Engineer: The target is a bacterial anti-sigma factor antagonist: MFSMQLEPHGVVRLTGRLDASEADRAIDGLDAITGPVTLDCSNLEYISSAGLSVMLVTHRRLRAAGHALRLTNLQPRVRNVFTYAGLHRVLQIE

The starting antibody Fv is: VH: EVQLVESGGGLVKPGGSLKLSCAASGFTFSKYSMSWVRQTPEKRLEWVAMINDDGSDTYYPDSVKGRFTISRDNAKNTLYLQMSSLRSEDTAMYYCARQSPRGVFDYWGQGTLVTVSA VL: DIQMTQSPASQSASLGESVTITCLASQTIRKRLAWYQQKPGKSPQLLIYAASALFDGVPSRFSGSGSGTKFSFKISSLQAEDFVSYYCQQYFSLPLTFGGGTKLEIK

Co-folded model of the target and the binder:
Amino acid sequence: MFSMQLEPHGVVRLTGRLDASEADRAIDGLDAITGPVTLDCSNLEYISSAGLSVMLVTHRRLRAAGHALRLTNLQPRVRNVFTYAGLHRVLQIE
Amino acid sequence: EVQLVESGGGLVKPGGSLKLSCAASGFTFSKYSMSWVRQTPEKRLEWVAMINDDGSDTYYPDSVKGRFTISRDNAKNTLYLQMSSLRSEDTAMYYCARQSPRGVFDYWGQGTLVTVSA
Amino acid sequence: DIQMTQSPASQSASLGESVTITCLASQTIRKRLAWYQQKPGKSPQLLIYAASALFDGVPSRFSGSGSGTKFSFKISSLQAEDFVSYYCQQYFSLPLTFGGGTKLEIK
Repeated sequence: MFSMQLEPHGVVRLTGRLDASEADRAIDGLDAITGPVTLDCSNLEYISSAGLSVMLVTHRRLRAAGHALRLTNLQPRVRNVFTYAGLHRVLQIE
Repeated sequence: EVQLVESGGGLVKPGGSLKLSCAASGFTFSKYSMSWVRQTPEKRLEWVAMINDDGSDTYYPDSVKGRFTISRDNAKNTLYLQMSSLRSEDTAMYYCARQSPRGVFDYWGQGTLVTVSA
Repeated sequence: DIQMTQSPASQSASLGESVTITCLASQTIRKRLAWYQQKPGKSPQLLIYAASALFDGVPSRFSGSGSGTKFSFKISSLQAEDFVSYYCQQYFSLPLTFGGGTKLEIK
């Protein structure tokens, strides 16, 4: 199960499992946000390669508008997936 | 009323330099990403630089990277484009453009003409 | 880089007719496409964003559609002031790129 909660100041809290079945919905939900986006990943338990693609698509879109994508509070196992894929070099991960 | 007024265009020889300015009014300048867009004599539109709201990030296409520098002074509500190593293909009308929060160019200035000719 | 192929380069039409202009993107841009109008001697002006959303103050005779790689722009009931140039532009990824333009001429 996967969910996103929009919070003030462009913060989106991610919860659960972001996989291929959720990727299109996640892209669409993030696309609705104007301005910079901060993803609070404290409750993100799993991310697939399709989930990593959500982050890259959103990053490219935000950058085209002069905005940043930030990821915060990644759990260690999920952070390792980003690092193994090399995305720590592309994304702002705090 | 949103207004963008470019200045600093003119005739310059190849290899020369020129600095364009864009005076902004009618909106909170420091809240918007800004771009320079040029239109060639053949009427092709080309984006040439973008700067985010506080000036911390800048972006360029390969055609001008290393030769053009976009900057802003939010206290003066002014956007700049420093151009160097100018070439004949840089001849164009240069527009200052505001980017909406979604990234489209919602307001444009009237442009300033840059002619690069021997 | 995402290339935008706009067609036709020019189009003739009579007052009151409808015209359709197309843009093809070399990669998906989802709905991140804008249409601009440019009158002679003036800067471009935003008409449509998000492929189909009218910018404030734009007459309803202008419309846009499409998603992914194929986009259309339509002017219904052409008026004299509409015989000018039009450009599409993707804002999905850097570098930001424009179509080659369409000049609309009165028949």

Where do they meet?

Analyst: The light chain faces helical target residues, including Ile27, Asp28, Asp31, Arg61, Arg63 and Ala64. The heavy chain reaches Arg63 through Ala65, plus loop residues Thr34 and His67. Numbering is sequential along each chain. All structures and outcomes here come from computed predictions, not measurements.

Engineer: What happens in the first trial, light L94S, in CDR-L3?

Analyst: It underperforms the starting sequence in silico. Light Leu94 rests against the target's Arg63 and Ala64, whereas the serine variant cannot be placed reliably. A short polar side chain probably gives up useful nonpolar contact.

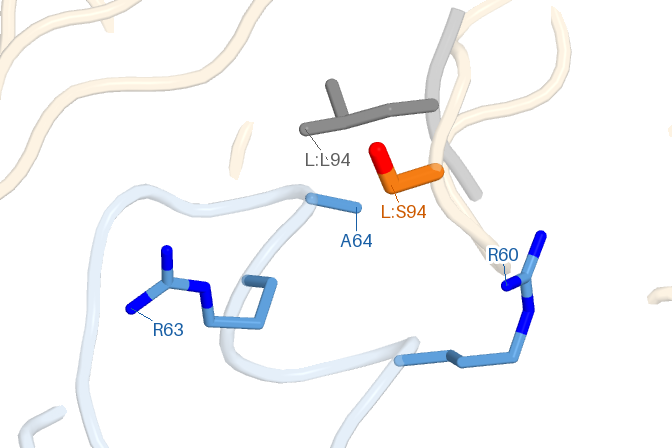
Light L94S near target Arg60, Arg63 and Ala64, with the old side chain gray, the new one orange and target residues blue. In every panel, a dashed line is a polar contact in that particular model; the text goes by what most predictions agree on, which may be fewer bonds.

Engineer: And heavy S33A, in CDR-H1?

Analyst: This outperforms the start in silico and becomes the parent sequence, the design that later mutations build on. Heavy Ser33 hydrogen-bonds to the target's Ala65 backbone, while alanine only grazes Ala65 and Gly66. Heavy Pro101 also loses its packing against target Thr34. These losses don't explain the gain, but suggest the hydroxyl is dispensable.

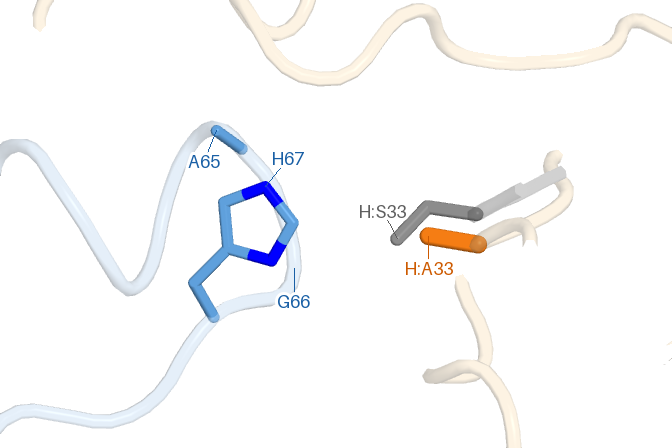
Heavy S33A beside target Ala65, Gly66 and His67.

Engineer: What about light L96I, in CDR-L3?

Analyst: In silico, it underperforms the parent sequence. Light Leu96 only brushes target Ala64, and with isoleucine the binding geometry is uncertain. So faint a contact explains little, though branching nearer the backbone may disturb the loop.

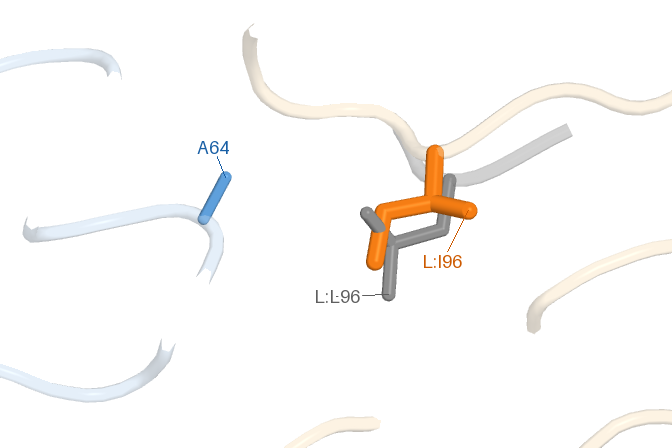
Light L96I beside target Ala64.

Engineer: How does light L94Y fare?

Analyst: It underperforms by a wide margin in silico. Leucine's fit against target Arg63 and Ala64 gives way to an unreliable model. Since serine also loses, this spot seems to suit a medium-sized aliphatic side chain.

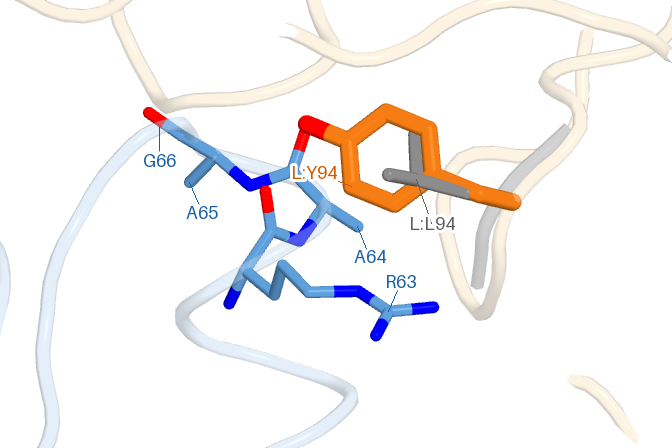
Light L94Y laid onto the earlier design's pose, near target Arg63, Ala64, Ala65 and Gly66.

Engineer: What does heavy Q99G do in CDR-H3?

Analyst: The variant heavily underperforms in silico. Heavy Gln99 hydrogen-bonds to the backbone of target Ala64, and no dependable arrangement emerges with glycine. Removing the amide probably costs that bond and may loosen the loop.

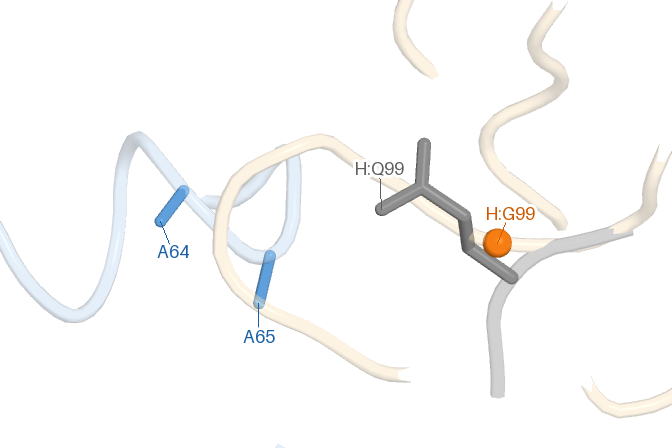
Heavy Q99G laid onto the earlier design's pose, near target Ala64 and Ala65.

Engineer: And light F92Y, in CDR-L3?

Analyst: It ties with the parent sequence in silico, so phenylalanine stays. Light Phe92 skims the target's Arg60, Arg61 and Ala64. Tyrosine does likewise and also brushes Val57, with no sign of a partner for its hydroxyl.

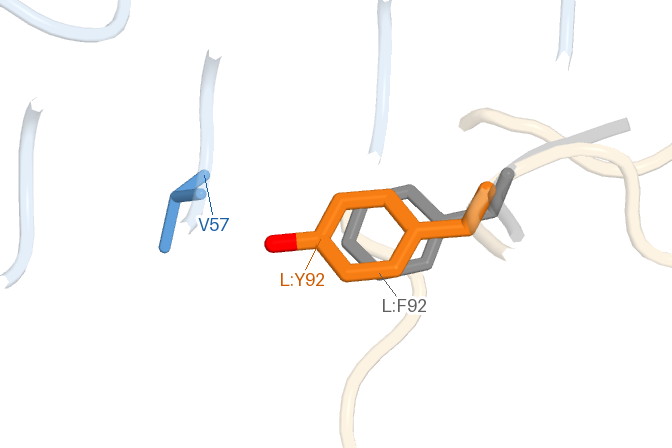
Light F92Y beside target Val57.

Engineer: What comes of heavy Q99F?

Analyst: In silico it underperforms badly, and its placement is uncertain. A phenyl ring cannot reproduce glutamine's hydrogen bond to the target's Ala64 backbone. With both glycine and phenylalanine losing, the polar amide looks more relevant than bulk alone.

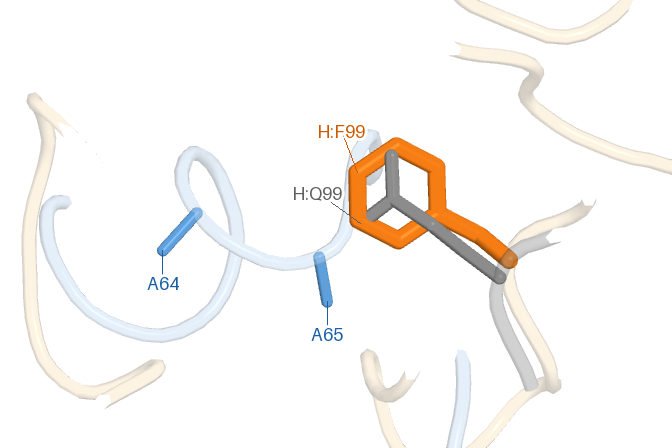
Heavy Q99F laid out beside target Ala64 and Ala65.

Engineer: What about heavy A33G?

Analyst: Glycine underperforms the parent sequence sharply in silico. Heavy Ala33 lies lightly against target Ala65 and Gly66, and without its methyl the complex is poorly defined. Alanine beats both serine and glycine, perhaps by filling a small space without burying a hydroxyl or adding flexibility.

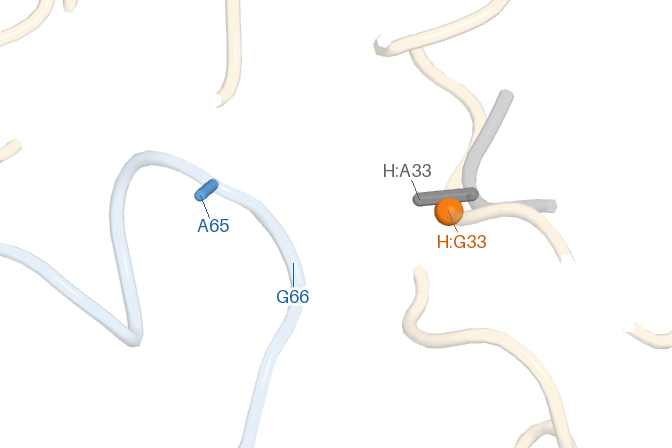
Heavy A33G beside target Ala65 and Gly66.

Engineer: How does light S93Y do in CDR-L3?

Analyst: It outperforms by a large margin in silico and becomes the parent sequence. Light Ser93 hardly reaches target Ala64, but tyrosine lies against Arg60 and Arg61, and neighboring light Phe92 now presses on Arg61 too. Aromatic rings pair well with arginine's long stem and flat charged tip, which plausibly explains the gain.

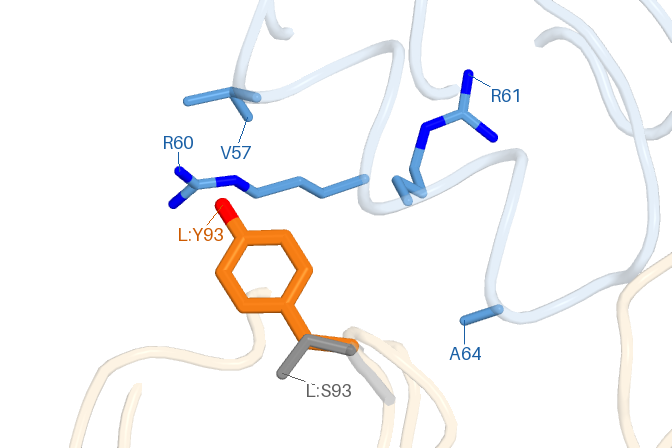
Light S93Y among target Val57, Arg60, Arg61 and Ala64.

Engineer: And light R32F, in CDR-L1?

Analyst: Phenylalanine outperforms arginine in silico, and the parent sequence takes it on. Light Arg32 forms a salt bridge with target Asp31 and a hydrogen bond to its backbone, but also lies against the positively charged Arg61. The ring contacts both residues without those polar bonds. Relief from charge repulsion may outweigh their loss.

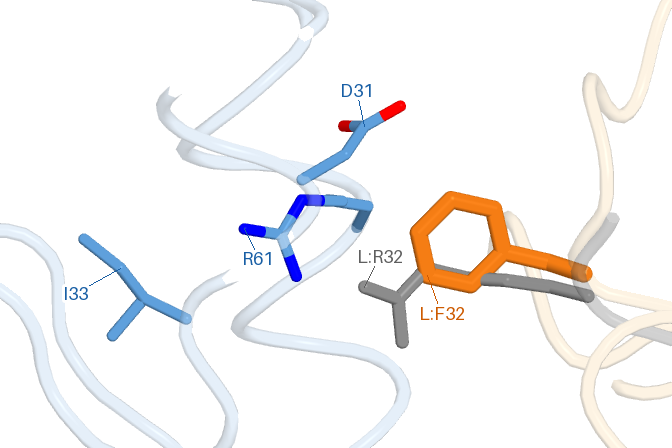
Light R32F near target Asp31, Ile33 and Arg61.

Engineer: What does light L94Y do in this newer parent sequence?

Analyst: Again it underperforms severely in silico. Leucine still sits against target Arg63 and Ala64, and the tyrosine variant still has no trustworthy placement. The residue that helps at light 93 is apparently too bulky one position along.

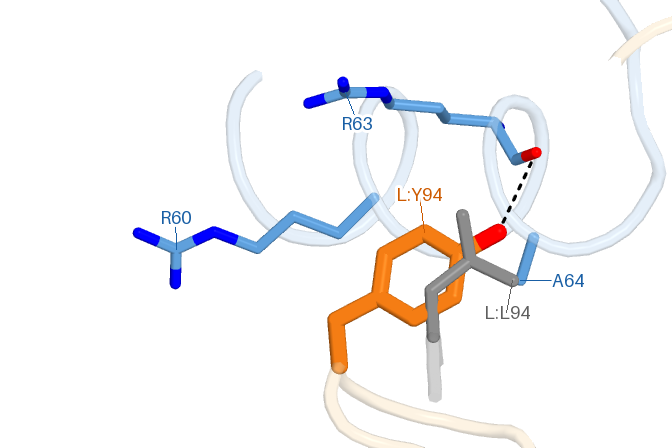
Light L94Y near target Arg60, Arg63 and Ala64.

Engineer: What about heavy P101A, in CDR-H3?

Analyst: The two are level in silico, and proline stays. Both hydrogen-bond to target His67 through their own backbone, so that contact evidently doesn't need the proline ring.

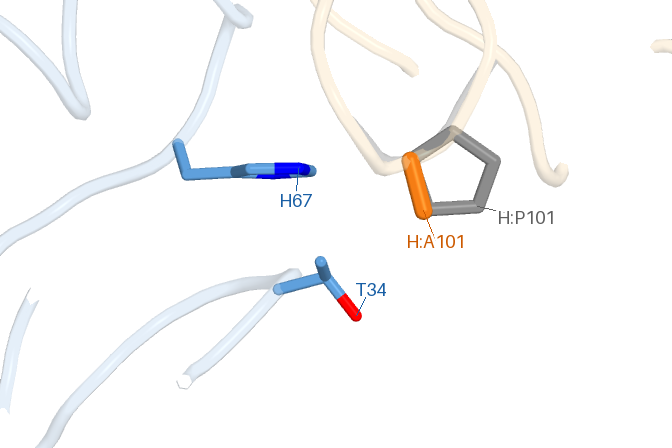
Heavy P101A near target Thr34 and His67.

Engineer: How does light F92I compare?

Analyst: It roughly matches the parent sequence in silico and isn't kept. Light Phe92 now rests on target Val57 and Arg61, whereas isoleucine only skims Arg60, Arg61 and Ala64. The looser contact has no clear cost, suggesting that a ring is optional here.

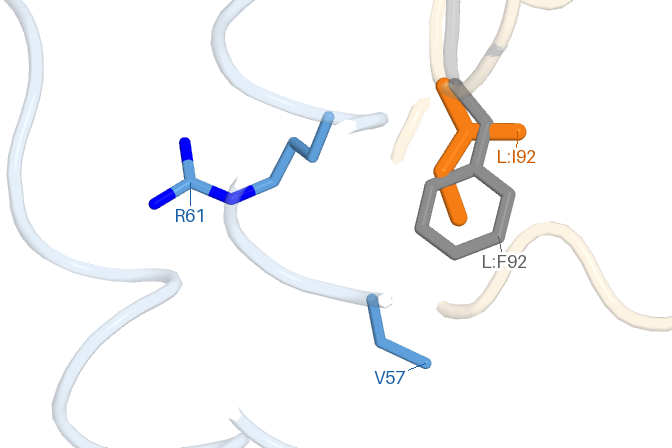
Light F92I near target Val57 and Arg61.

Engineer: And light R30W, in CDR-L1?

Analyst: This mutation underperforms greatly in silico. Light Arg30 leans on target Ile27 and, though close to Arg61, forms a salt bridge with Asp31, having paired with Asp28 at the start. With tryptophan, the docking is unresolved. Losing the charge pair, adding a bulky ring, or both could be responsible.

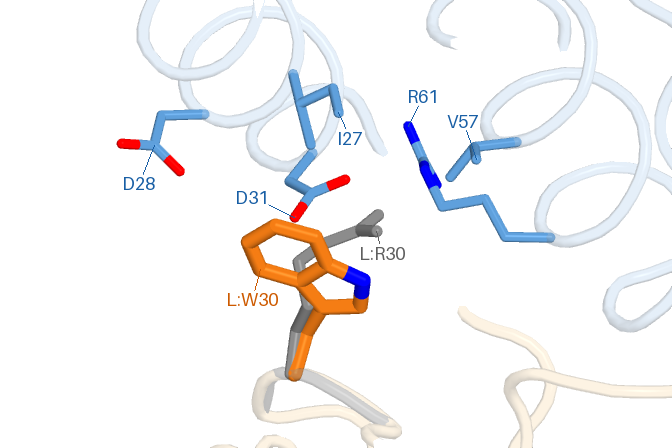
Light R30W laid onto the earlier design's pose, near target Ile27, Asp28, Asp31, Val57 and Arg61.

Engineer: What happens with heavy R102Q, in CDR-H3?

Analyst: There is no real change in silico, so arginine remains. Either side chain rests against target Thr34, which suggests the contact doesn't depend on charge.

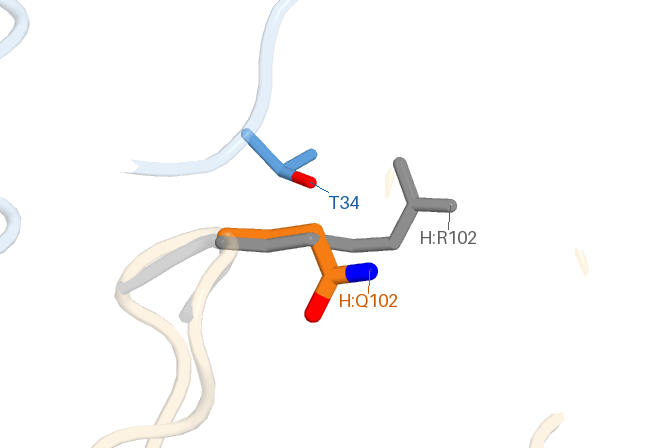
Heavy R102Q beside target Thr34.

Engineer: And heavy P101K?

Analyst: Lysine performs on a par with proline in silico and isn't adopted. The backbone hydrogen bond to target His67 persists, as it does with alanine, so the side chain seems to matter little.

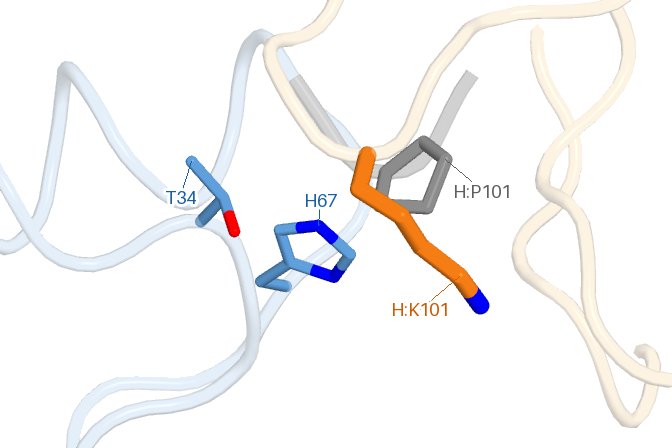
Heavy P101K near target Thr34 and His67.

Engineer: Which design comes out best overall?

Analyst: The one with heavy S33A + light S93Y + light R32F. It far outperforms the start in silico, and its interface is predicted with confidence. Its sequence is: VH: EVQLVESGGGLVKPGGSLKLSCAASGFTFSKYAMSWVRQTPEKRLEWVAMINDDGSDTYYPDSVKGRFTISRDNAKNTLYLQMSSLRSEDTAMYYCARQSPRGVFDYWGQGTLVTVSA VL: DIQMTQSPASQSASLGESVTITCLASQTIRKFLAWYQQKPGKSPQLLIYAASALFDGVPSRFSGSGSGTKFSFKISSLQAEDFVSYYCQQYFYLPLTFGGGTKLEIK

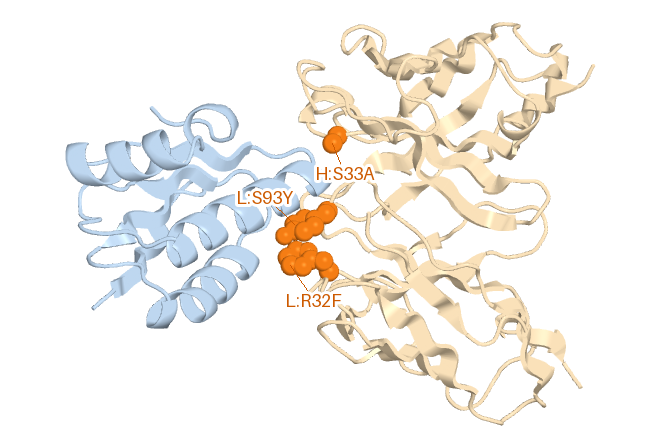
The whole final complex, with the target pale blue, the binder pale orange and side chains that differ from the start as orange spheres.

Engineer: So what does this target want from a binder?

Analyst: The predictions favor aromatic rings at light 93, against target Arg60 and Arg61, and at light 32, against Asp31 and Arg61. They favor keeping light Arg30 for Asp31, light Leu94 for Arg63 and Ala64, leucine at light 96, and heavy Gln99 for the Ala64 backbone. Alanine is the best residue tried at heavy 33. Heavy Met50 and Tyr59 also rest on the stretch from target Arg63 to Gly66, but are untested. Light 92 and heavy 101 and 102 tolerate the replacements tried.

The predictions argue against glycine at heavy 33 or 99, isoleucine at light 96, serine at light 94, and the large rings tried at light 30, light 94 and heavy 99. Positive charge beside target Arg61 needs judging by position: arginine is better replaced at light 32, yet worth keeping over tryptophan at light 30.